Biochemist: The target is a nuclear transport factor 2 family protein from Amycolatopsis, possibly a single domain of it: MAHEELIDLEQQGWQALMATPAAARKFYDSVFDDRVVVLLSDLPPIRARDEALDALCGAVWEEFRLHGLRCVQVSEGTGVVRYSIAATRSALPYSAQVSSVYARRAGGWKLTFHQRTRR

The starting nanobody, numbered sequentially along the chain, is: QVQLQESGGGLVQAGGSLRLSCAASGRSGSLLTVGWFRQAPGKEREFVAAVLIRSGSTYYADSVKGRFTISRDNAKNTVFLQMNSLKPEDTAVYYCAGIRGLTRRFGTEEFDYWGKGTQVTVSS

Modelled complex:
């Protein structure tokens, strides 16, 4: 099912963020669409690929939990994964609502939009 | 949306073995950590073992290391607990639990999904 693939991709991202900065960068570089947009709380939209990689792929995360994980397929080639996350980085708690939009391309599903709204 | 069902409990003599199964259904493919907990009468529910579904990494409480083995069959969405060299102190209701995430702490508060439990009784 397409929604299972998108949910798996989203989880793979968080697993990579827990592994190493290099693993995270490799994962997001492979799934970013050419025109990806990243929105993080308190920052302007990030449209440059390397800036988006730098913003997402910093210090590793220590643990995470996804709540309310849902996928809505807007069309055959477009899906939205939405959830809340509770996680830990540098011994500090983090929580946010997350939306990720994936589009089907020749090379597979690509992340076109990723937003984290910190709580 | 995720259902966990334990099976394989029963009565066994000390020194014997049992194999517990935890079958996951519903949207269970998103579980990343599955574990076993147990609760003896009058005691708090305690951690026994956990497996990280994608990596296969395993974790055990000190009281069961070397005697219990947790394993998985990802094709069937099933996690097993092989319990060898059972002692009367292992008598408890055993619960399967799961979360959609990874954690370094295996307290009951970290797990969102729980089965109904299966009784294991070890007679001396």
């Amino acid at each position: 099912m397409a929604h299972e693939e998108l949910i798996d991709l989203e989880q793979q991202g968080w697993q990579a963020l827990m592994a190493t900065p290099a693993a995270a960068r490799k994962f997001y570089d492979s799934v970013f669409d050419d025109r990806v947009v990243v929105l993080l709380s308190d920052l302007p939209p990030i449209r440059a690929r390397d800036e988006a990689l730098d913003a997402l792929c910093g210090a590793v995360w220590e643990e995470f939990r996804l709540h309310g994980l849902r996928c809505v397929q807007v069309s055959e080639g477009t899906g939205v994964v939405r959830y809340s996350i509770a996680a830990t980085r540098s011994a500090l708690p983090y929580s946010a609502q997350v939306s990720s939009v994936y589009a089907r391309r020749a090379g597979g599903w690509k992340l076109t939009f990723h937003q984290r709204t910190r709580r | 949306q995720v259902q966990l069902q334990e099976s394989g409990g029963g009565l066994v003599q000390a020194g014997g073995s049992l194999r517990l199964s935890c079958a996951a259904s519903g949207r269970s493919g998103s579980l990343l950590t599955v574990g076993w907990f147990r609760q003896a009468p009058g005691k708090e529910r305690e951690f026994v073992a956990a497996v990280l579904i994608r990596s296969g990494s395993t974790y055990y409480a000190d009281s069961v290391k070397g005697r219990f083995t947790i394993s998985r069959d990802n094709a069937k969405n099933t996690v097993f607990l092989q319990m060898n060299s059972l002692k009367p102190e292992d008598t408890a209701v055993y619960y399967c639990a799961g979360i959609r995430g990874l954690t370094r702490r295996f307290g009951t508060e970290e797990f969102d999904y729980w089965g109904k439990g299966t009784q294991v009784t070890v007679s001396s």

Structural biologist: Every structure and binding effect here is a computed prediction, with no measurements behind it.

Biochemist: What does Leu32→Asp + Asp112→Val do to the nanobody?

Structural biologist: Predicted affinity falls sharply, and the mutant has no reliable pose. Leu32 in CDR1 lay against the target's Gln11 and Phe64, while Asp112 in CDR3 formed a salt bridge with its Arg65. Putting charge beside an aromatic ring could be costly, as could removing an arginine's partner.

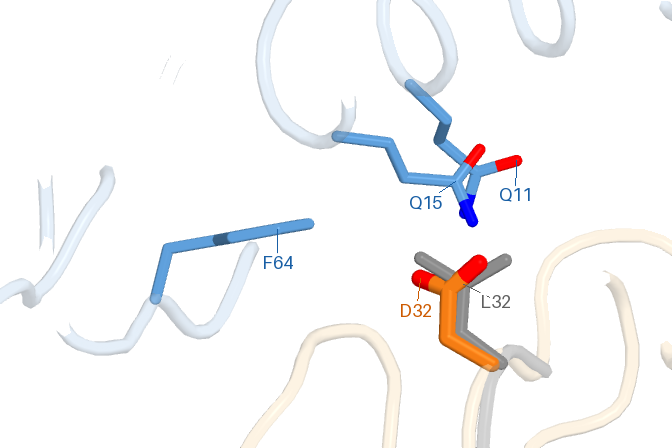
Leu32→Asp near the target's Gln11, Gln15 and Phe64, with the old side chain gray, the new one orange and target residues blue. The close-ups each come from a single predicted structure, whose polar contacts are dashed; only those that persist from model to model count as bonds in the text.

Biochemist: And Gly101→Pro, in CDR3?

Structural biologist: Predicted binding is much weaker, with no dependable placement. Gly101 only grazes the target's Phe64 and Arg65, but its neighbors hydrogen-bond to a target strand, backbone to backbone. Proline's rigid ring may disturb that pairing.

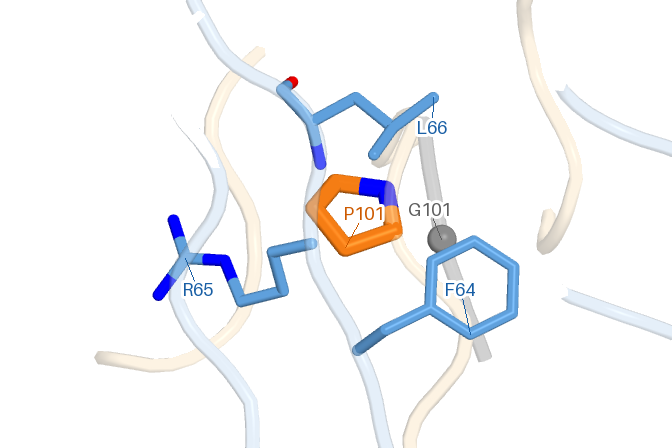
Gly101→Pro superposed on the earlier pose, beside the target's Phe64, Arg65 and Leu66.

Biochemist: How about Arg54→Lys + Arg100→Tyr + Leu102→Asn?

Structural biologist: Predicted affinity rises greatly, and this becomes the current lead. The pose shifts. Tyr100 keeps the backbone bond to the target's Leu66 and the contact with Leu69, and adds packing against Ile7 and Gln11, a largely greasy patch that plausibly suits a ring. Asn102 retains leucine's contacts with the target's Met18 and Phe64 while adding a hydrogen bond to Gln15.

In CDR2, Lys54 simply rests against the target's Gln15, giving up arginine's hydrogen bond there and its salt bridge to Asp8. The mutations arrive together, so none can take sole credit.

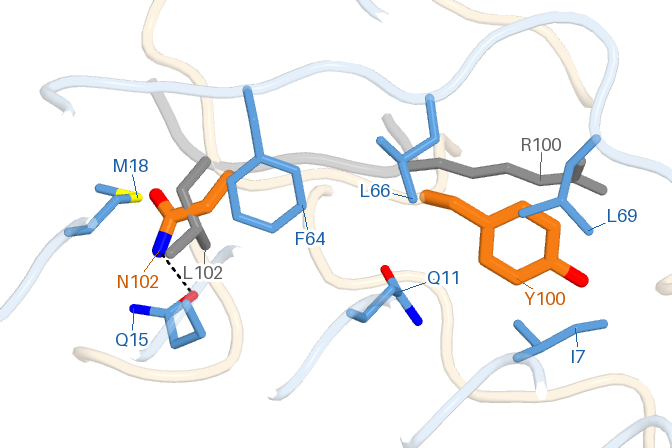
Arg100→Tyr and Leu102→Asn among the target's Ile7, Gln11, Gln15, Met18, Phe64, Leu66 and Leu69.

Biochemist: What happens with Ser28→Thr?

Structural biologist: It is predicted to impair binding severely, leaving no credible pose. Ser28 in CDR1 merely brushes the target's Glu4 and Ile7, so its contacts don't explain this. Perhaps the loop cannot accommodate a branched side chain there.

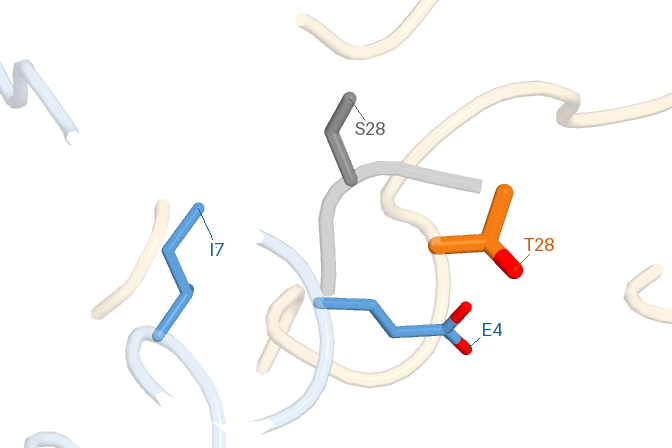
Ser28→Thr superposed on the earlier pose, near the target's Glu4 and Ile7.

Biochemist: And Arg105→Ser, in CDR3?

Structural biologist: That mutant is far less likely to bind, by the model, which cannot place it with confidence. Arg105 formed a salt bridge with the target's Glu63 and lay along Arg65 despite their shared charge. Serine has neither the charge nor the reach, which probably accounts for the loss.

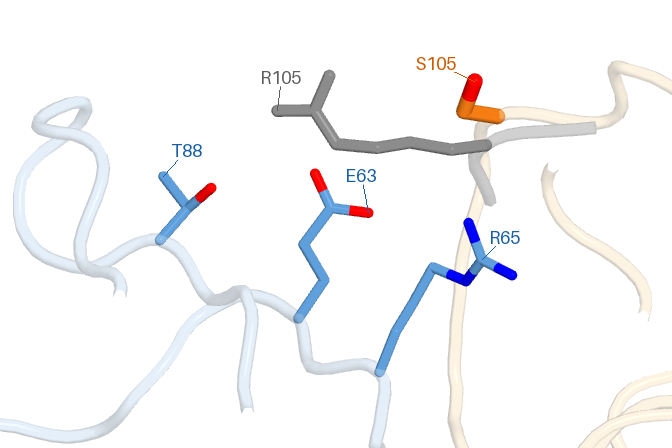
Arg105→Ser beside the target's Glu63, Arg65 and Thr88.

Biochemist: What about Arg27→Tyr, in CDR1?

Structural biologist: It underperforms the current lead in silico. Arg27 hardly met the target's Glu4, whereas tyrosine lies against Met1, His3 and Glu4 and hydrogen-bonds to His3. The binder's Glu110 and Asp112 gain contacts too, but Ser30 loses its backbone bond to the target's Asp8, Lys54 leaves Gln15, and Arg105 stops packing against Arg65. Reaching the target's N-terminus may come at the expense of the fit elsewhere.

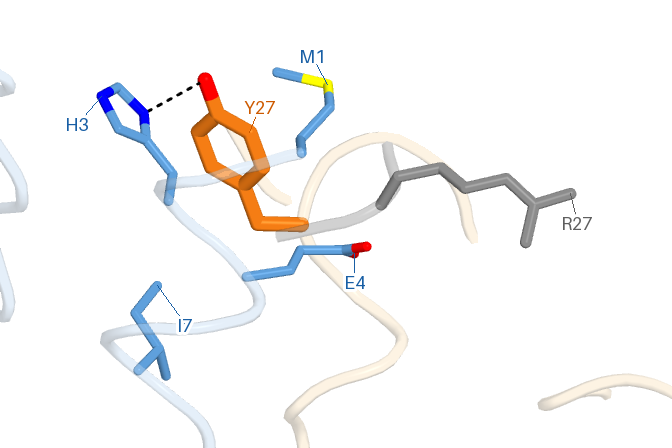
Arg27→Tyr with the target's Met1, His3, Glu4 and Ile7.

Biochemist: How does Tyr100→Arg + Arg105→Ser fare?

Structural biologist: Predicted binding is far weaker, and no trustworthy pose emerges. The mutant gives up both the ring against the target's Ile7 and Leu69 and the arginine paired with Glu63. Ser105 was already damaging alone, so this says little about position 100.

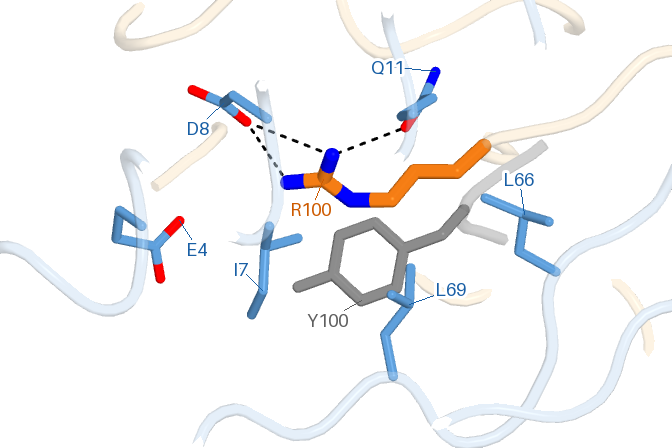
Tyr100→Arg near the target's Glu4, Ile7, Asp8, Gln11, Leu66 and Leu69.

Biochemist: And Ser28→Ala + Ser55→Gly?

Structural biologist: The pair is predicted to improve binding and joins the current lead. Ala28 only skims the target's Glu4, and position 55 in CDR2 has no lasting contact before or after.

The changes lie nearby in CDR1. Arg27 gains a backbone hydrogen bond to the target's Glu4, and Leu31 settles against Glu4 and Asp8. Meanwhile Ser30 releases its backbone bonds to Asp8 and Gln11, and Leu32 leaves Gln11. A small residue at 28 may let the loop reseat, which would fit the threonine result, though Gly55 could contribute.

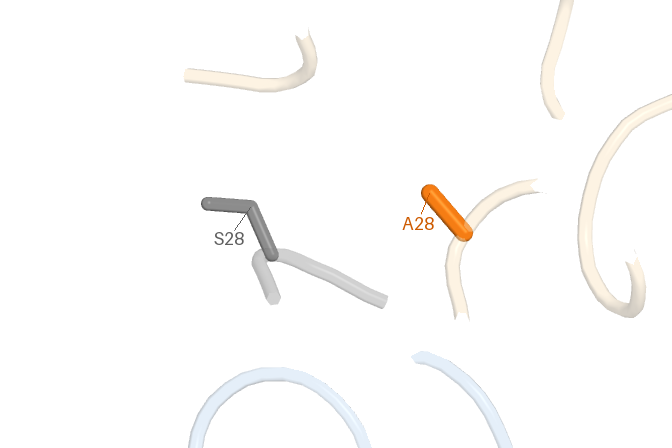
Ser28→Ala, with the old binder superposed on the new pose and no target residue near enough to draw.

Biochemist: What comes of Gly101→Arg + Asp112→Asn?

Structural biologist: Predicted affinity drops steeply, without a convincing pose. In the current lead, Gly101's backbone hydrogen-bonds to the target's Gln11, and Asp112 hydrogen-bonds to His67 and the backbone of Gly68. Arginine, like proline, may not fit where glycine does, but the lost charge at 112 could matter as well.

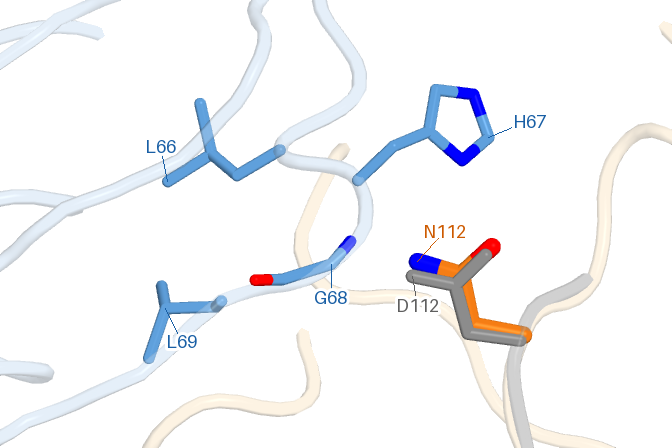
Asp112→Asn superposed on the earlier pose, by the target's Leu66, His67, Gly68 and Leu69.

Biochemist: And Leu31→Phe + Arg105→Ser + Asp112→Gly?

Structural biologist: It badly underperforms in silico, and its placement is uncertain. Leu31 nestled against Glu4, Ile7 and Asp8 on the target's helix, where phenylalanine may be too bulky. Glycine cannot make Asp112's side-chain bonds, and Ser105 removes the salt bridge to the target's Glu63, which might suffice alone.

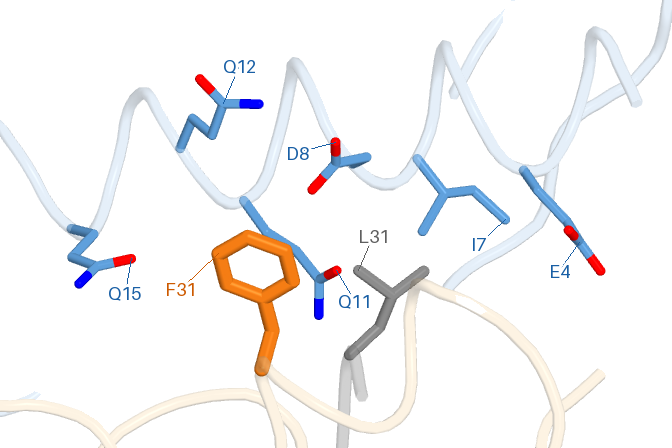
Leu31→Phe beside the target's Glu4, Ile7, Asp8, Gln11, Gln12 and Gln15.

Biochemist: What about Leu31→Phe + Tyr100→Arg + Arg105→Ser?

Structural biologist: Predicted binding is much weaker, in a shifted pose. Arg100 keeps the backbone bond to the target's Leu66 and gains a salt bridge to Asp8 and a hydrogen bond to Gln11. But Phe31 makes no sustained contact, and Ser105 loses Glu63 and just grazes Arg65. The binder's Arg27, Lys54 and Ile99 also lose contacts. The new polar bonds apparently cannot compensate.

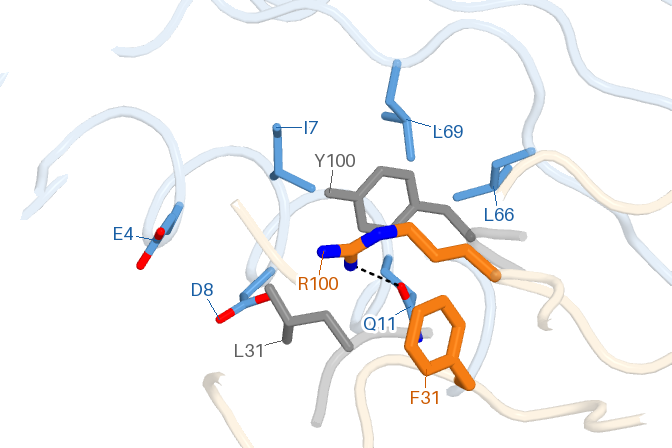
Tyr100→Arg and Leu31→Phe with the target's Glu4, Ile7, Asp8, Gln11, Leu66 and Leu69.

Biochemist: How does Glu110→Asp, in CDR3, compare?

Structural biologist: Predicted affinity rises, so Asp110 is carried into the current lead. Both acids lie against the target's Arg65 and form a salt bridge with it. The binder's Thr103 gains packing against the target's Glu63, while Gly101 loses its bond to Gln11. The shorter side chain may hold the ion pair with less freedom, but the contacts alone don't settle it.

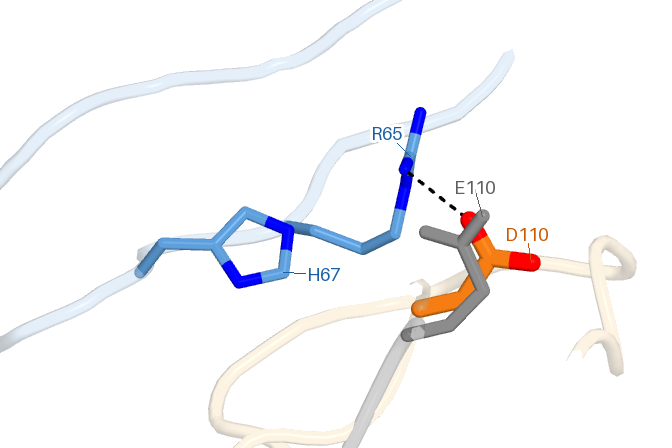
Glu110→Asp next to the target's Arg65 and His67.

Biochemist: And Lys54→Asn + Arg105→Asn + Tyr113→Lys?

Structural biologist: By the model, this mutant is much less likely to bind, and it finds no reliable pose. Lys54 rested on the target's Gln15, and Tyr113 in CDR3 only brushed Leu69. Asn105, like serine, cannot form the salt bridge to Glu63, making it a likely cause, though the others aren't excluded.

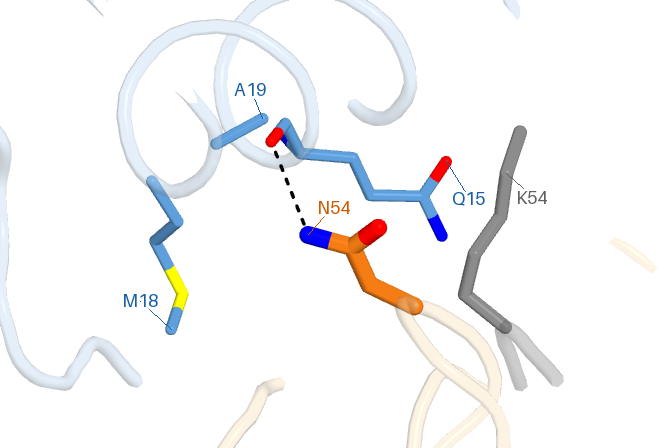
Lys54→Asn near the target's Gln15, Met18 and Ala19.

Biochemist: What does Leu31→Phe + Tyr100→Phe do?

Structural biologist: It is predicted to impair binding greatly. Phe31 touches the target's Gln11 but loses leucine's backbone bond to it and the packing against Ile7 and Asp8. Phe100 keeps the backbone bond to Leu66, yet no longer packs against Ile7, Leu66 or Leu69. The binder's Lys54 and Asn102 also lose packing with Gln15. Either the larger residue at 31 or the missing hydroxyl at 100 could be unseating the loops.

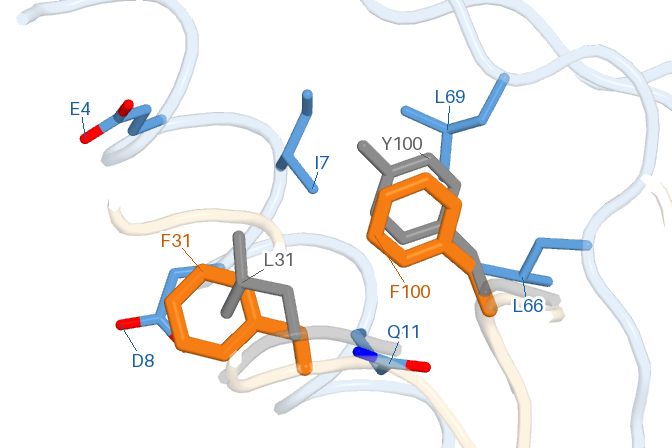
Tyr100→Phe and Leu31→Phe among the target's Glu4, Ile7, Asp8, Gln11, Leu66 and Leu69.

Biochemist: And Arg27→Met + Leu31→Ile + Asp110→Trp?

Structural biologist: Predicted affinity falls a long way, and the pose moves. Met27 trades the contacts with the target's Glu4 for Ile7, and Ile31 has no persistent contact. Trp110 still lies against Arg65 but cannot form the salt bridge, and the binder's Ile99 and Thr103 lose packing along that strand. Hydrophobic bulk seems a poor substitute for these specific interactions, though the mutations can't be separated.

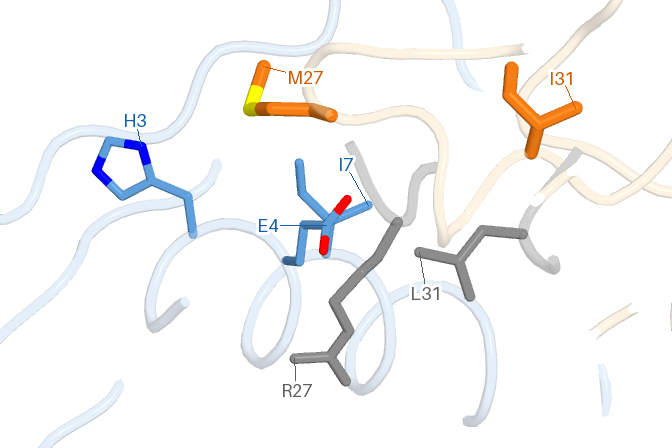
Arg27→Met and Leu31→Ile near the target's His3, Glu4 and Ile7, with the old binder superposed on the new pose.

Biochemist: What about Asn102→Ile?

Structural biologist: Predicted binding is far weaker. Isoleucine keeps the packing against the target's Gln15, Met18 and Phe64 and the backbone bond to Phe64, but cannot hydrogen-bond to Gln15. The binder's Lys54 loses Gln15 too, and Leu31 loses Asp8 and Gln11. Asparagine's amide probably helps hold the binder against the helix, something the original leucine could not offer either.

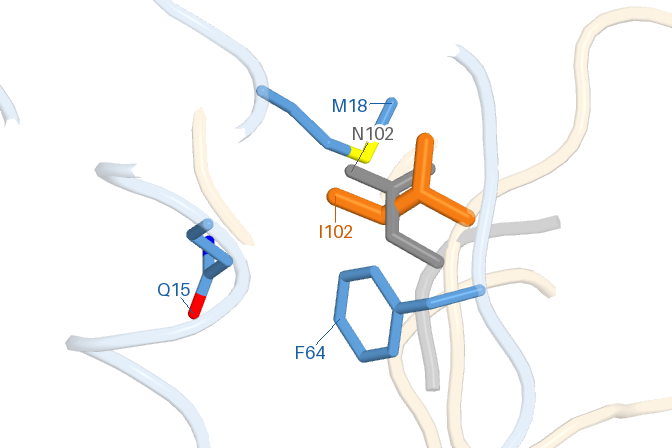
Asn102→Ile with the target's Gln15, Met18 and Phe64.

Biochemist: Which design comes out best overall?

Structural biologist: The one carrying Ser28→Ala + Arg54→Lys + Ser55→Gly + Arg100→Tyr + Leu102→Asn + Glu110→Asp. Its predicted binding is far stronger than the starting nanobody's, and its interface is modelled with confidence. Its sequence is: QVQLQESGGGLVQAGGSLRLSCAASGRAGSLLTVGWFRQAPGKEREFVAAVLIKGGSTYYADSVKGRFTISRDNAKNTVFLQMNSLKPEDTAVYYCAGIYGNTRRFGTEDFDYWGKGTQVTVSS

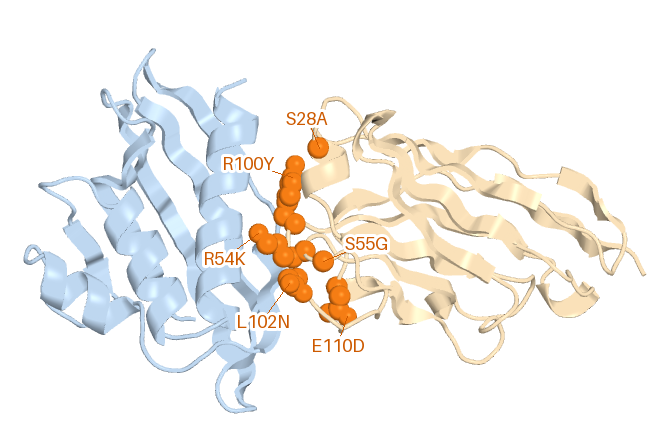
The whole final complex, with the target pale blue, the binder pale orange and side chains that differ from the start as orange spheres.

Biochemist: So what does this target want from a binder?

Structural biologist: The predictions favor a CDR3 that pairs its backbone with the target's Phe64 and Leu66, using Tyr100 to cover Ile7 and Leu69, a glycine at 101, and Asn102 to bond with Gln15 while touching Met18. They favor complementary polar groups along that strand: Thr103 and Arg105 for the target's Glu63, a short acid at 110 for Arg65, and Asp112 for His67 and Gly68. Against the helix, the best design uses Arg27, a small residue at 28, Leu31 and Lys54.

On single-mutation evidence, the predictions disfavor tyrosine at binder position 27, threonine at 28, proline at 101, isoleucine at 102 and serine at 105. Replacing Leu31 or Asp112 also looks unfavorable, though those changes appear only in combinations.